The target was large ribosomal subunit protein uL29 from a Candidatus Diapherotrites archaeon, and the binder was a nanobody. The site was a mostly helical surface mixing hydrophobic, polar and charged side chains.

Target sequence: MKINEIKAMSEQTLQEQVAIFKADLAREKALVAGGTRPDNPGKIKSVRKTIARLLTVLNAKKREEKIKKNKK

Starting nanobody: QVQLVESGGGLVQAGDSLRLSCAASGRTSGINIMGWFRQAPGKERERVASINMRTGSTDYADSVKGRFTISRDNAKRTLYLQMNTLKPEDTAVYYCAAFGYDANFYWGQGTQVTVSS

Structure prediction before any mutation:
Amino acid sequence: MKINEIKAMSEQTLQEQVAIFKADLAREKALVAGGTRPDNPGKIKSVRKTIARLLTVLNAKKREEKIKKNKK
Amino acid sequence: QVQLVESGGGLVQAGDSLRLSCAASGRTSGINIMGWFRQAPGKERERVASINMRTGSTDYADSVKGRFTISRDNAKRTLYLQMNTLKPEDTAVYYCAAFGYDANFYWGQGTQVTVSS
């Protein structure tokens, strides 16, 4: 996943995608806790990485907007 | 493993309308977001429009709001971009994109849209 592809998303879209992946993560954790074998053993780690990357870009966009509002 | 194929590009005059299509195949049930991006020569690829496949929520770049409309036909697994009131600055290769639960972006081959004045 290239960082410039994530940067091309809007704040609205990034927030929506974070929510989708967090729900996916919770579902995978529940399957493991219930003793169900996961489809992909590395999926929880991969989803966590994706959430972290999305949040990094989202927070950077929010910080850029804050800086613009503080400059006059 | 999603395949995306764009169509509907071409050469038009300023003020014309054009409708792009993107046919999706493969494991499309895992897609969370679909959208259109464009890239003019010598410029970075930019977002044009996107749709949340879970909610139907749409999002548009400011430069195209009110002129472009993203839509989908779930039965045909097809994404559309209706482009009205086209301007020379809309000239670009337009790419269909999908982002899925596997955290990968899937891209089509692109379709050229050229708007002459």

All structures and outcomes came from computation rather than experiment. Numbering is sequential along each chain, without an antibody scheme, and CDR1 to CDR3 are the nanobody's binding loops. Each variant was compared with the baseline, the best design up to that point. The first baseline was the starting nanobody, which could not be placed reliably on the target.

## Variant 1: Thr58Gln

Thr58Gln was predicted to leave the nanobody an equally good binder. This CDR2 replacement lengthened a polar side chain, but the binding position remained uncertain, and Thr58 stayed.

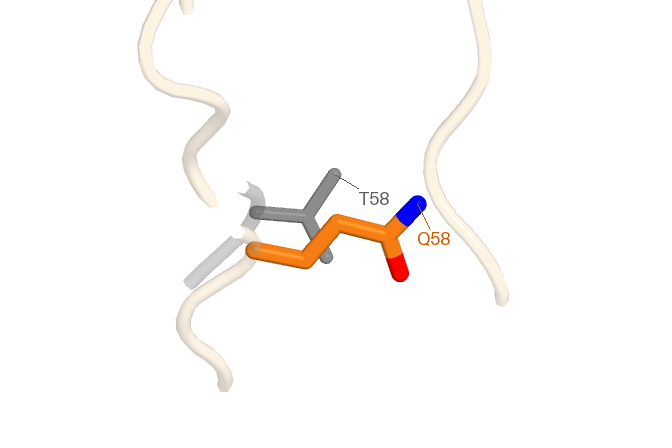
Thr58Gln has no target residue near enough to draw; close-ups show the old side chain in gray, the new in orange and target residues in blue. These views use one predicted model apiece and draw its polar contacts as dashes; the description keeps to bonds found in a majority of the models.

## Variant 2: Asn52Tyr/Phe99Leu

For Asn52Tyr/Phe99Leu, the prediction was a setback. CDR2 gained an aromatic ring while CDR3 lost one. With no dependable model of the complex, neither change could be tied to a contact, and both were dropped.

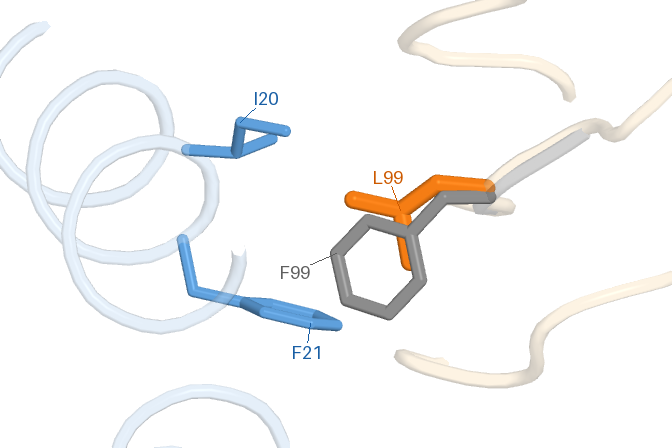
Phe99Leu is shown with target Ile20 and Phe21, the old binder superimposed on the new pose.

## Variant 3: Asn32Tyr/Ser57Tyr

With Asn32Tyr/Ser57Tyr, the complex was expected to be less stable. Small polar residues in CDR1 and CDR2 became bulky rings, which need more room, although the model was too uncertain to establish crowding. The pair was discarded.

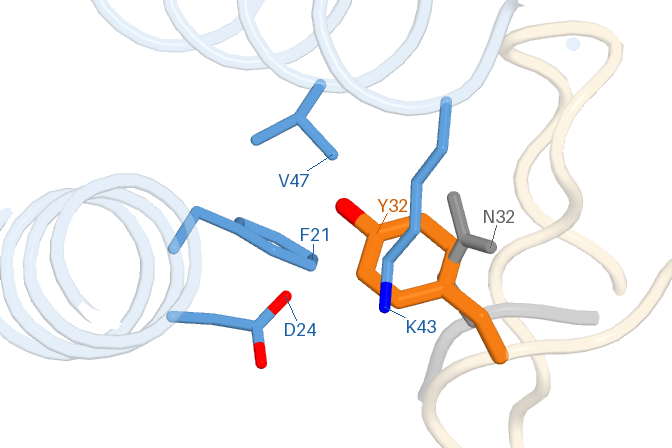
Asn32Tyr is shown with target Phe21, Asp24, Lys43 and Val47, the old binder superimposed on the new pose.

## Variant 4: Ser50Thr

Once Ser50Thr was introduced, the predicted interaction persisted essentially unaltered. Threonine kept the hydroxyl at this CDR2 position and added a methyl group. The binder's placement stayed unresolved, and serine was retained.

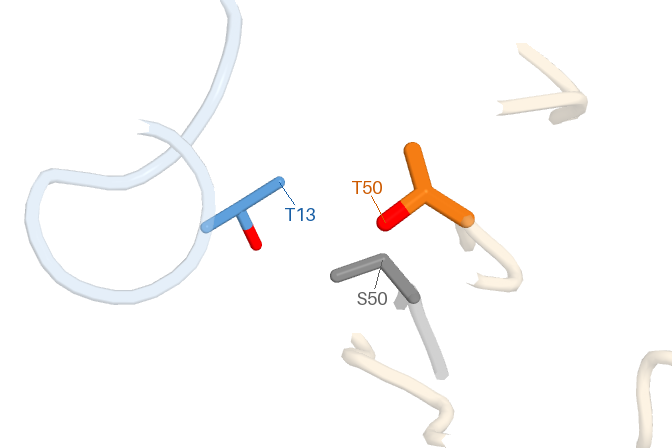
Ser50Thr is shown with target Thr13.

## Variant 5: Ser50Lys/Phe105Leu

Ser50Lys/Phe105Leu diminished predicted affinity relative to the baseline. It put a long, positive side chain into CDR2 and removed a ring from CDR3. No trustworthy contacts showed which mattered, and neither was kept.

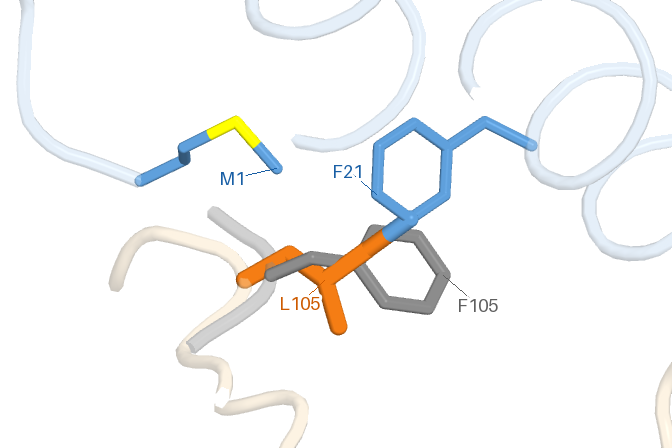
Phe105Leu is shown with target Met1 and Phe21, the old binder superimposed on the new pose.

## Variant 6: Asn32Arg

Asn32Arg left the nanobody a weaker predicted binder and was dropped. As a lone replacement, it suggested that a long, charged residue suited this CDR1 position poorly, though the uncertain geometry could not separate size from charge.

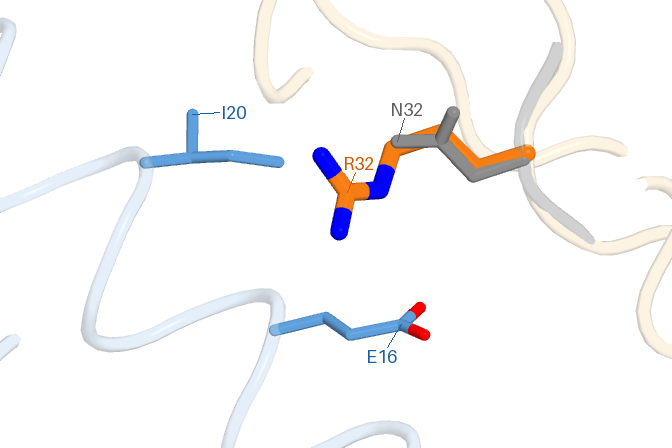
Asn32Arg is shown with target Glu16 and Ile20, the old binder superimposed on the new pose.

## Variant 7: Asp59Trp/Phe99Tyr

Asp59Trp/Phe99Tyr amounted to a computed setback. A small acid in CDR2 became a large aromatic residue, and a CDR3 ring gained a hydroxyl. The complex remained too poorly defined to explain the loss, and the baseline stood.

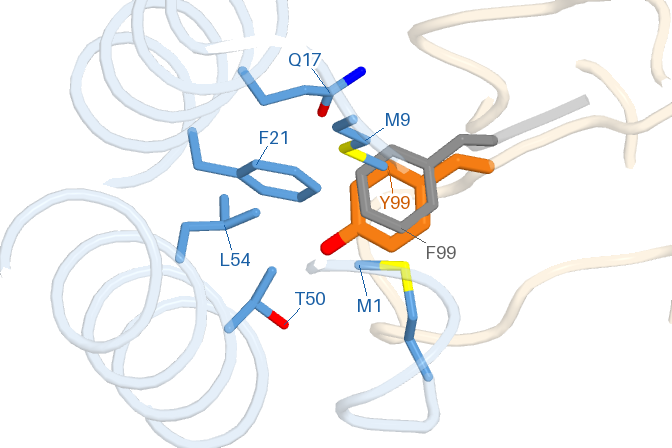
Phe99Tyr is shown with target Met1, Met9, Gln17, Phe21, Thr50 and Leu54.

## Variant 8: Phe99Leu/Gly100Phe

When the binder acquired Phe99Leu/Gly100Phe, the modelled complex became less stable. The pair moved a ring one step along CDR3 and removed a flexible glycine. Either could have disturbed the loop, but no reliable structure showed how, and both were discarded.

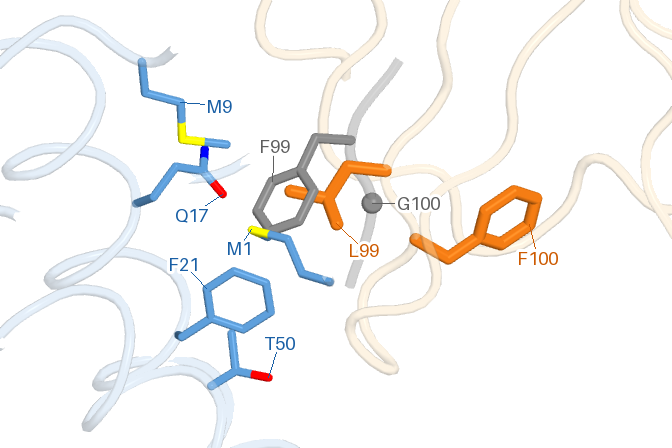
Phe99Leu/Gly100Phe is shown with target Met1, Met9, Gln17, Phe21 and Thr50.

## Variant 9: Tyr101Val

After Tyr101Val, the predicted interaction was about as strong as before. Losing the ring and hydroxyl at this CDR3 position carried no evident cost, although a binder of uncertain placement was a weak test. Tyrosine stayed.

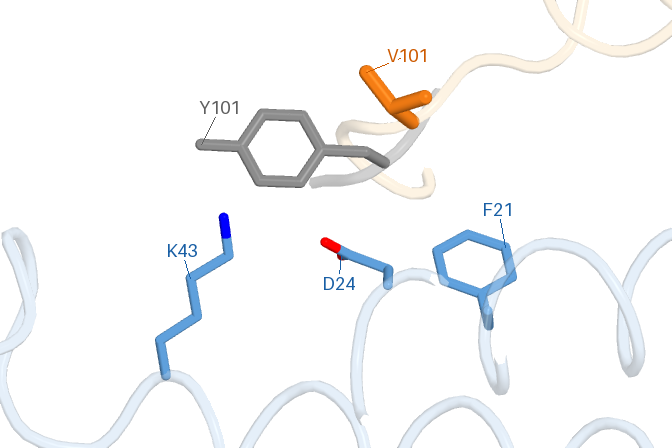
Tyr101Val is shown with target Phe21, Asp24 and Lys43.

## Variant 10: Tyr101Phe/Phe105Leu

With Tyr101Phe/Phe105Leu, predicted affinity fell below the baseline's, and both CDR3 changes were dropped. Contacts again could not be assigned. Position 101 had tolerated valine and Leu105 had appeared in another losing pair, so suspicion fell on Leu105, without proof.

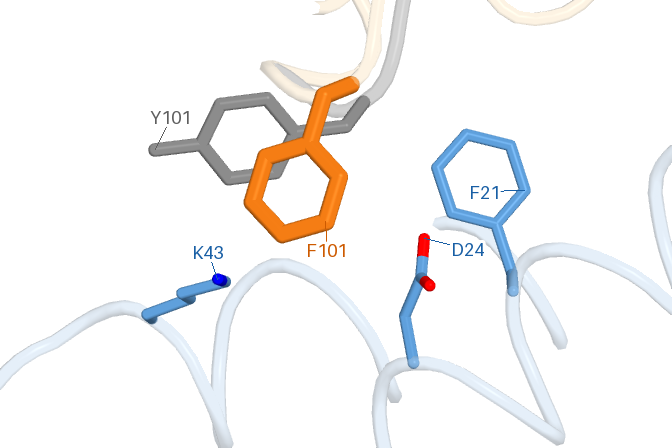
Tyr101Phe is shown with target Phe21, Asp24 and Lys43.

## Variant 11: Ser57Arg/Asp59Ser

Ser57Arg/Asp59Ser made the nanobody a weaker binder in the prediction. Adding a base and removing an acid both shifted CDR2 toward positive charge. The model was too uncertain to link that shift to the loss, and neither replacement was kept.

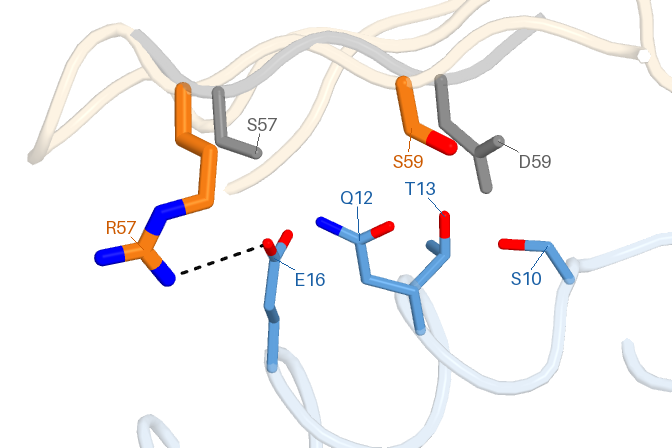
Ser57Arg/Asp59Ser is shown with target Ser10, Gln12, Thr13 and Glu16.

## Variant 12: Asn52Arg/Phe105Met

The predicted result of Asn52Arg/Phe105Met was a setback. CDR2 gained a positive charge, and a CDR3 ring became a flexible chain. No credible binding arrangement emerged to explain this, so the starting sequence remained the baseline.

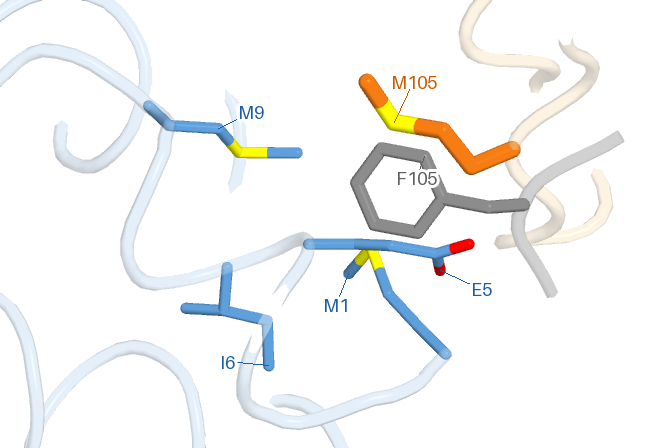
Phe105Met is shown with target Met1, Glu5, Ile6 and Met9.

## Variant 13: Ile33Leu

With Ile33Leu, the complex was expected to be more stable, and this variant became the baseline. The binder now had a well-defined position, with Leu33 in CDR1 resting against target Met9, Thr13 and Gln17.

Leucine and isoleucine are equally large, but isoleucine branches right next to the backbone. Moving that branch outward may have let the loop settle against the target, though the earlier model offered no reliable contacts for comparison.

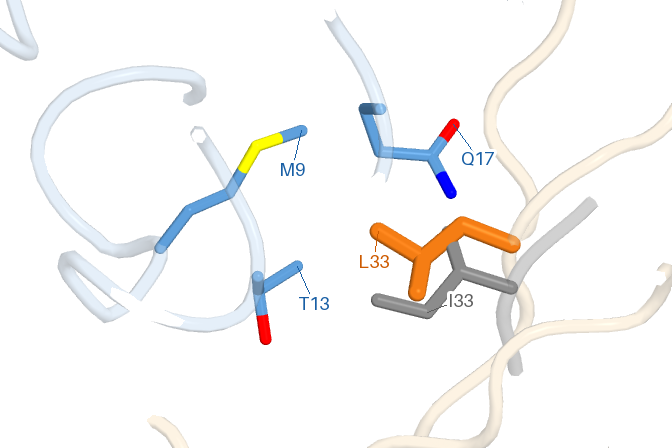
Ile33Leu is shown with target Met9, Thr13 and Gln17.

## Variant 14: Leu33Ser

Once Leu33Ser was introduced, the predicted interaction held roughly steady. Serine lost leucine's contact with target Met9 and only grazed Thr13 and Gln17. Binder Asn32 now hydrogen-bonded to target Gln17 through its side chain instead of its backbone. Binder Arg47 and Asn52 gained packing against target Ser10 and Glu16, respectively. Meanwhile, binder Arg54 lost its salt bridge to target Asp24, and binder Asp59 its hydrogen bond to target Thr13.

These shifts may have balanced out. They also suggested that shedding isoleucine's shape had mattered more than gaining leucine's packing. Leu33 stayed.

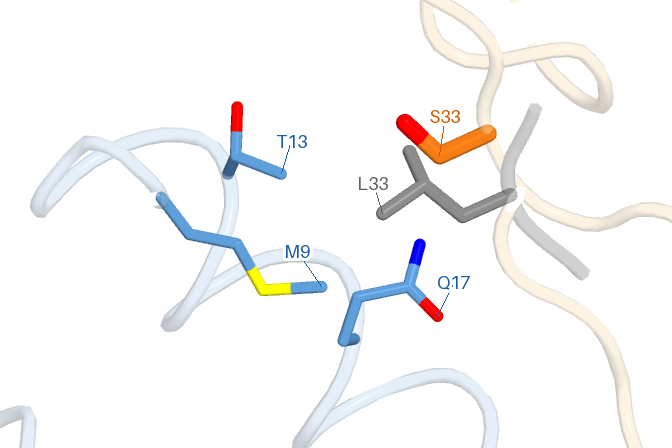
Leu33Ser is shown with target Met9, Thr13 and Gln17.

## Variant 15: Tyr101Phe/Phe105Trp

Tyr101Phe/Phe105Trp retained about the baseline's predicted affinity. In CDR3, Tyr101 had packed against target Phe21, Lys43 and Val47, hydrogen-bonding to Asn40 and, through its backbone, to Thr50. Phe101 lacked those bonds and lay against Asp24 and Lys43. Trp105 kept phenylalanine's contacts with target Glu5 and Met9 but lost Ile6.

Binder Leu33, Arg54 and Phe99 also lost contacts with target Gln17, Asp24 and Leu54, respectively. These losses did not explain the level outcome, but they suggested that tyrosine's hydrogen bonds were dispensable. The baseline stood.

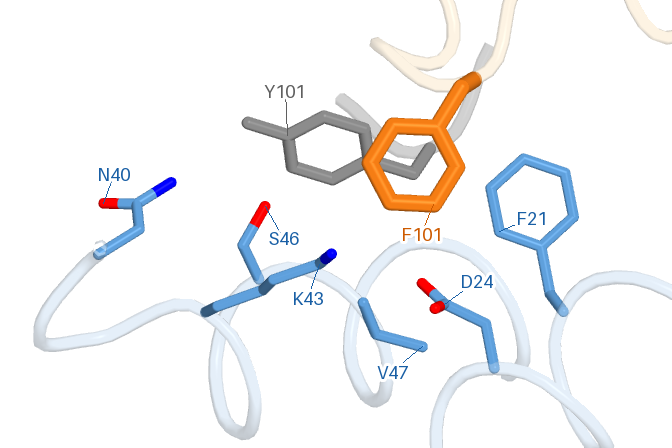
Tyr101Phe is shown with target Phe21, Asp24, Asn40, Lys43, Ser46 and Val47.

## Variant 16: Asn32Ser/Ala103Gly

Asn32Ser/Ala103Gly left the nanobody a stronger predicted binder, and both replacements were carried forward. In CDR1, Ser32 kept asparagine's backbone hydrogen bond to target Gln17 and added one from its hydroxyl, while giving up packing on Ile20. In CDR3, Ala103 had rested on target Met1 and Thr50, whereas Gly103 merely brushed Lys2 and Thr50.

Binder Tyr101 gained contact with target Ile20. Binder Arg54 lost its salt bridge to target Asp24 and approached the similarly charged Arg27. The added hydrogen bond or a more flexible CDR3 may have outweighed that cost, but their effects were not separated.

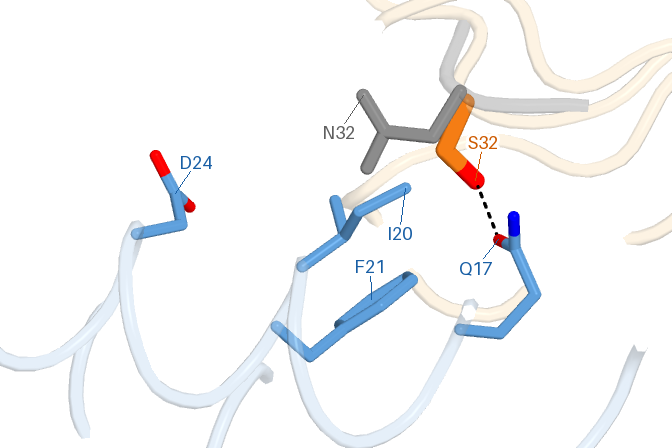
Asn32Ser is shown with target Gln17, Ile20, Phe21 and Asp24.

## Variant 17: Gly100Ala/Tyr101Met

For Gly100Ala/Tyr101Met, the prediction was an improvement, and this CDR3 pair entered the baseline. Ala100, like glycine, made only glancing contact with target Phe21. Met101 covered the same target residues as tyrosine had in the preceding baseline: Ile20, Phe21 and Asp24. Elsewhere, binder Ser32 gained packing on target Ile20, and binder Ser57 a hydrogen bond to target Gln12.

Flexible methionine may have fitted this partly hydrophobic patch more closely, or alanine may have steadied the loop. Neither could be credited alone.

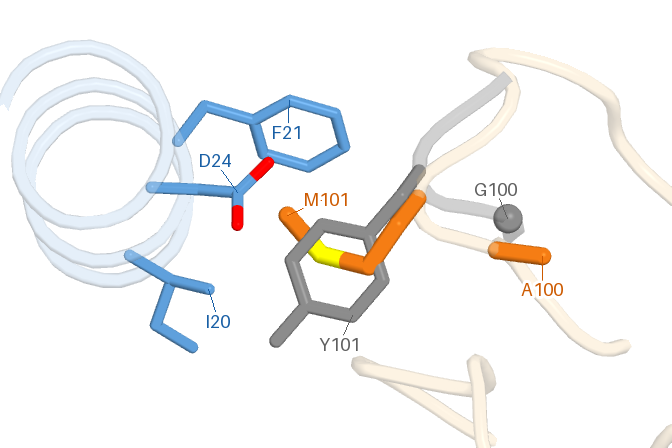
Gly100Ala/Tyr101Met is shown with target Ile20, Phe21 and Asp24.

## Variant 18: Ser32Leu/Asp59Thr

When the binder acquired Ser32Leu/Asp59Thr, the modelled complex became far less stable and could no longer be positioned reliably. Ser32 in CDR1 had hydrogen-bonded to target Gln17 and packed on Ile20, while Asp59 in CDR2 had hydrogen-bonded to target Ser10 and Thr13.

Leucine is bulkier than serine and has no hydroxyl, and threonine lacks aspartate's carboxylate. Disturbing both polar anchors at once plausibly explained the large loss. The pair was discarded.

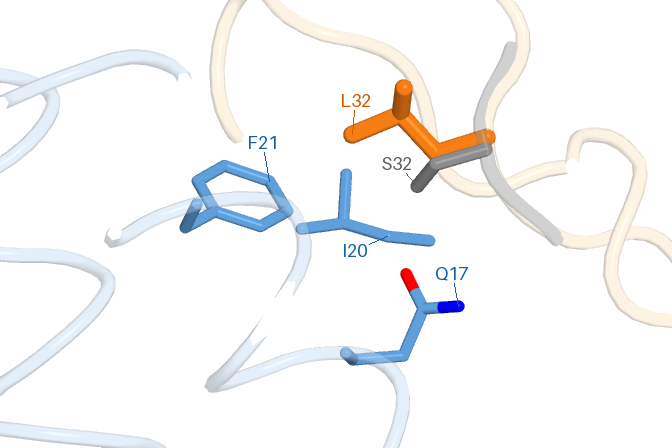
Ser32Leu is shown with target Gln17, Ile20 and Phe21, the variant superimposed on the earlier design's pose.

## Variant 19: Ser32Ala/Asp102Asn

Once Ser32Ala/Asp102Asn was introduced, the predicted interaction weakened. Ala32 lost serine's hydrogen bonds to target Gln17 and its packing on Ile20, and only skimmed Gln17 and Phe21. In CDR3, Asp102 had lightly touched target Ser46, and Asn102 touched Thr50 just as lightly.

The lost hydroxyl seemed the likelier cause, although removing the charge at position 102 could have contributed. Neither replacement was kept.

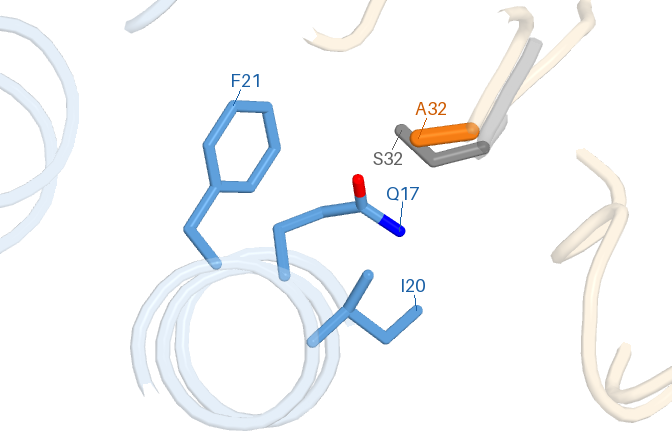
Ser32Ala is shown with target Gln17, Ile20 and Phe21.

## The resulting design

The best design was variant 17, carrying Asn32Ser/Ile33Leu/Gly100Ala/Tyr101Met/Ala103Gly. It was predicted to bind far better than the starting nanobody, with a confidently modelled interface.

Final sequence: QVQLVESGGGLVQAGDSLRLSCAASGRTSGISLMGWFRQAPGKERERVASINMRTGSTDYADSVKGRFTISRDNAKRTLYLQMNTLKPEDTAVYYCAAFAMDGNFYWGQGTQVTVSS

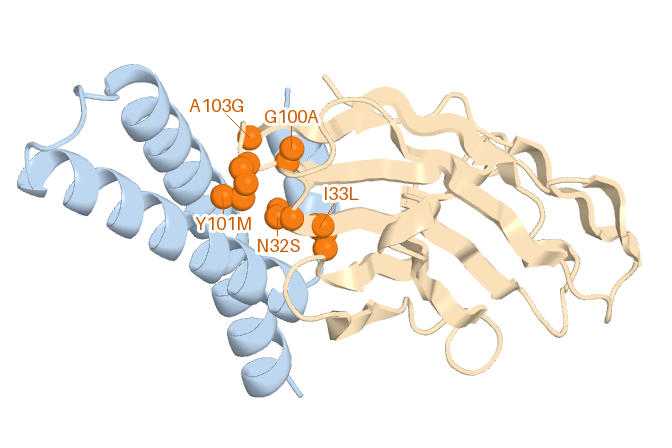
The final complex is shown with the target in pale blue, the binder in pale orange and the side chains that differ from the start as orange spheres.

## What this target wanted from a binder

In CDR1, the predictions favored a small polar residue at position 32, where serine hydrogen-bonded to target Gln17. Arginine there did worse, as did pairs containing tyrosine, leucine or alanine. At position 33 they favored leucine over isoleucine, with serine about as good as leucine.

In CDR2, they favored keeping compact hydrogen-bonding side chains. Binder Asn52 bonded to target Glu16, Ser57 to Gln12 and Glu16, and Asp59 to Ser10 and Thr13, while the Thr58 backbone reached Gln12. Every variant that put an aromatic residue or arginine at 52 or 57, or replaced Asp59, fared worse, though always with a second change present.

In CDR3, they favored hydrophobic cover. Binder Phe99 lay on target Met9, Phe21 and Leu54, Met101 on Ile20, Phe21 and Asp24, and Phe105 on Glu5, Ile6 and Met9. Position 101 did not need a ring, and the best design combined methionine there with small residues at 100 and 103. Pairs that replaced Phe99 or removed the ring at 105 all lost ground, whereas a pair with Trp105 held level.

Binder Asn104 and the framework residues Phe37, Arg47 and Trp107 added untested contacts with target Lys2, Ala8 and Glu5. Overall, the predictions favored modest changes in shape that preserved the polar anchors and hydrophobic cover, and disfavored bulk or positive charge at the small hydrogen-bonding positions.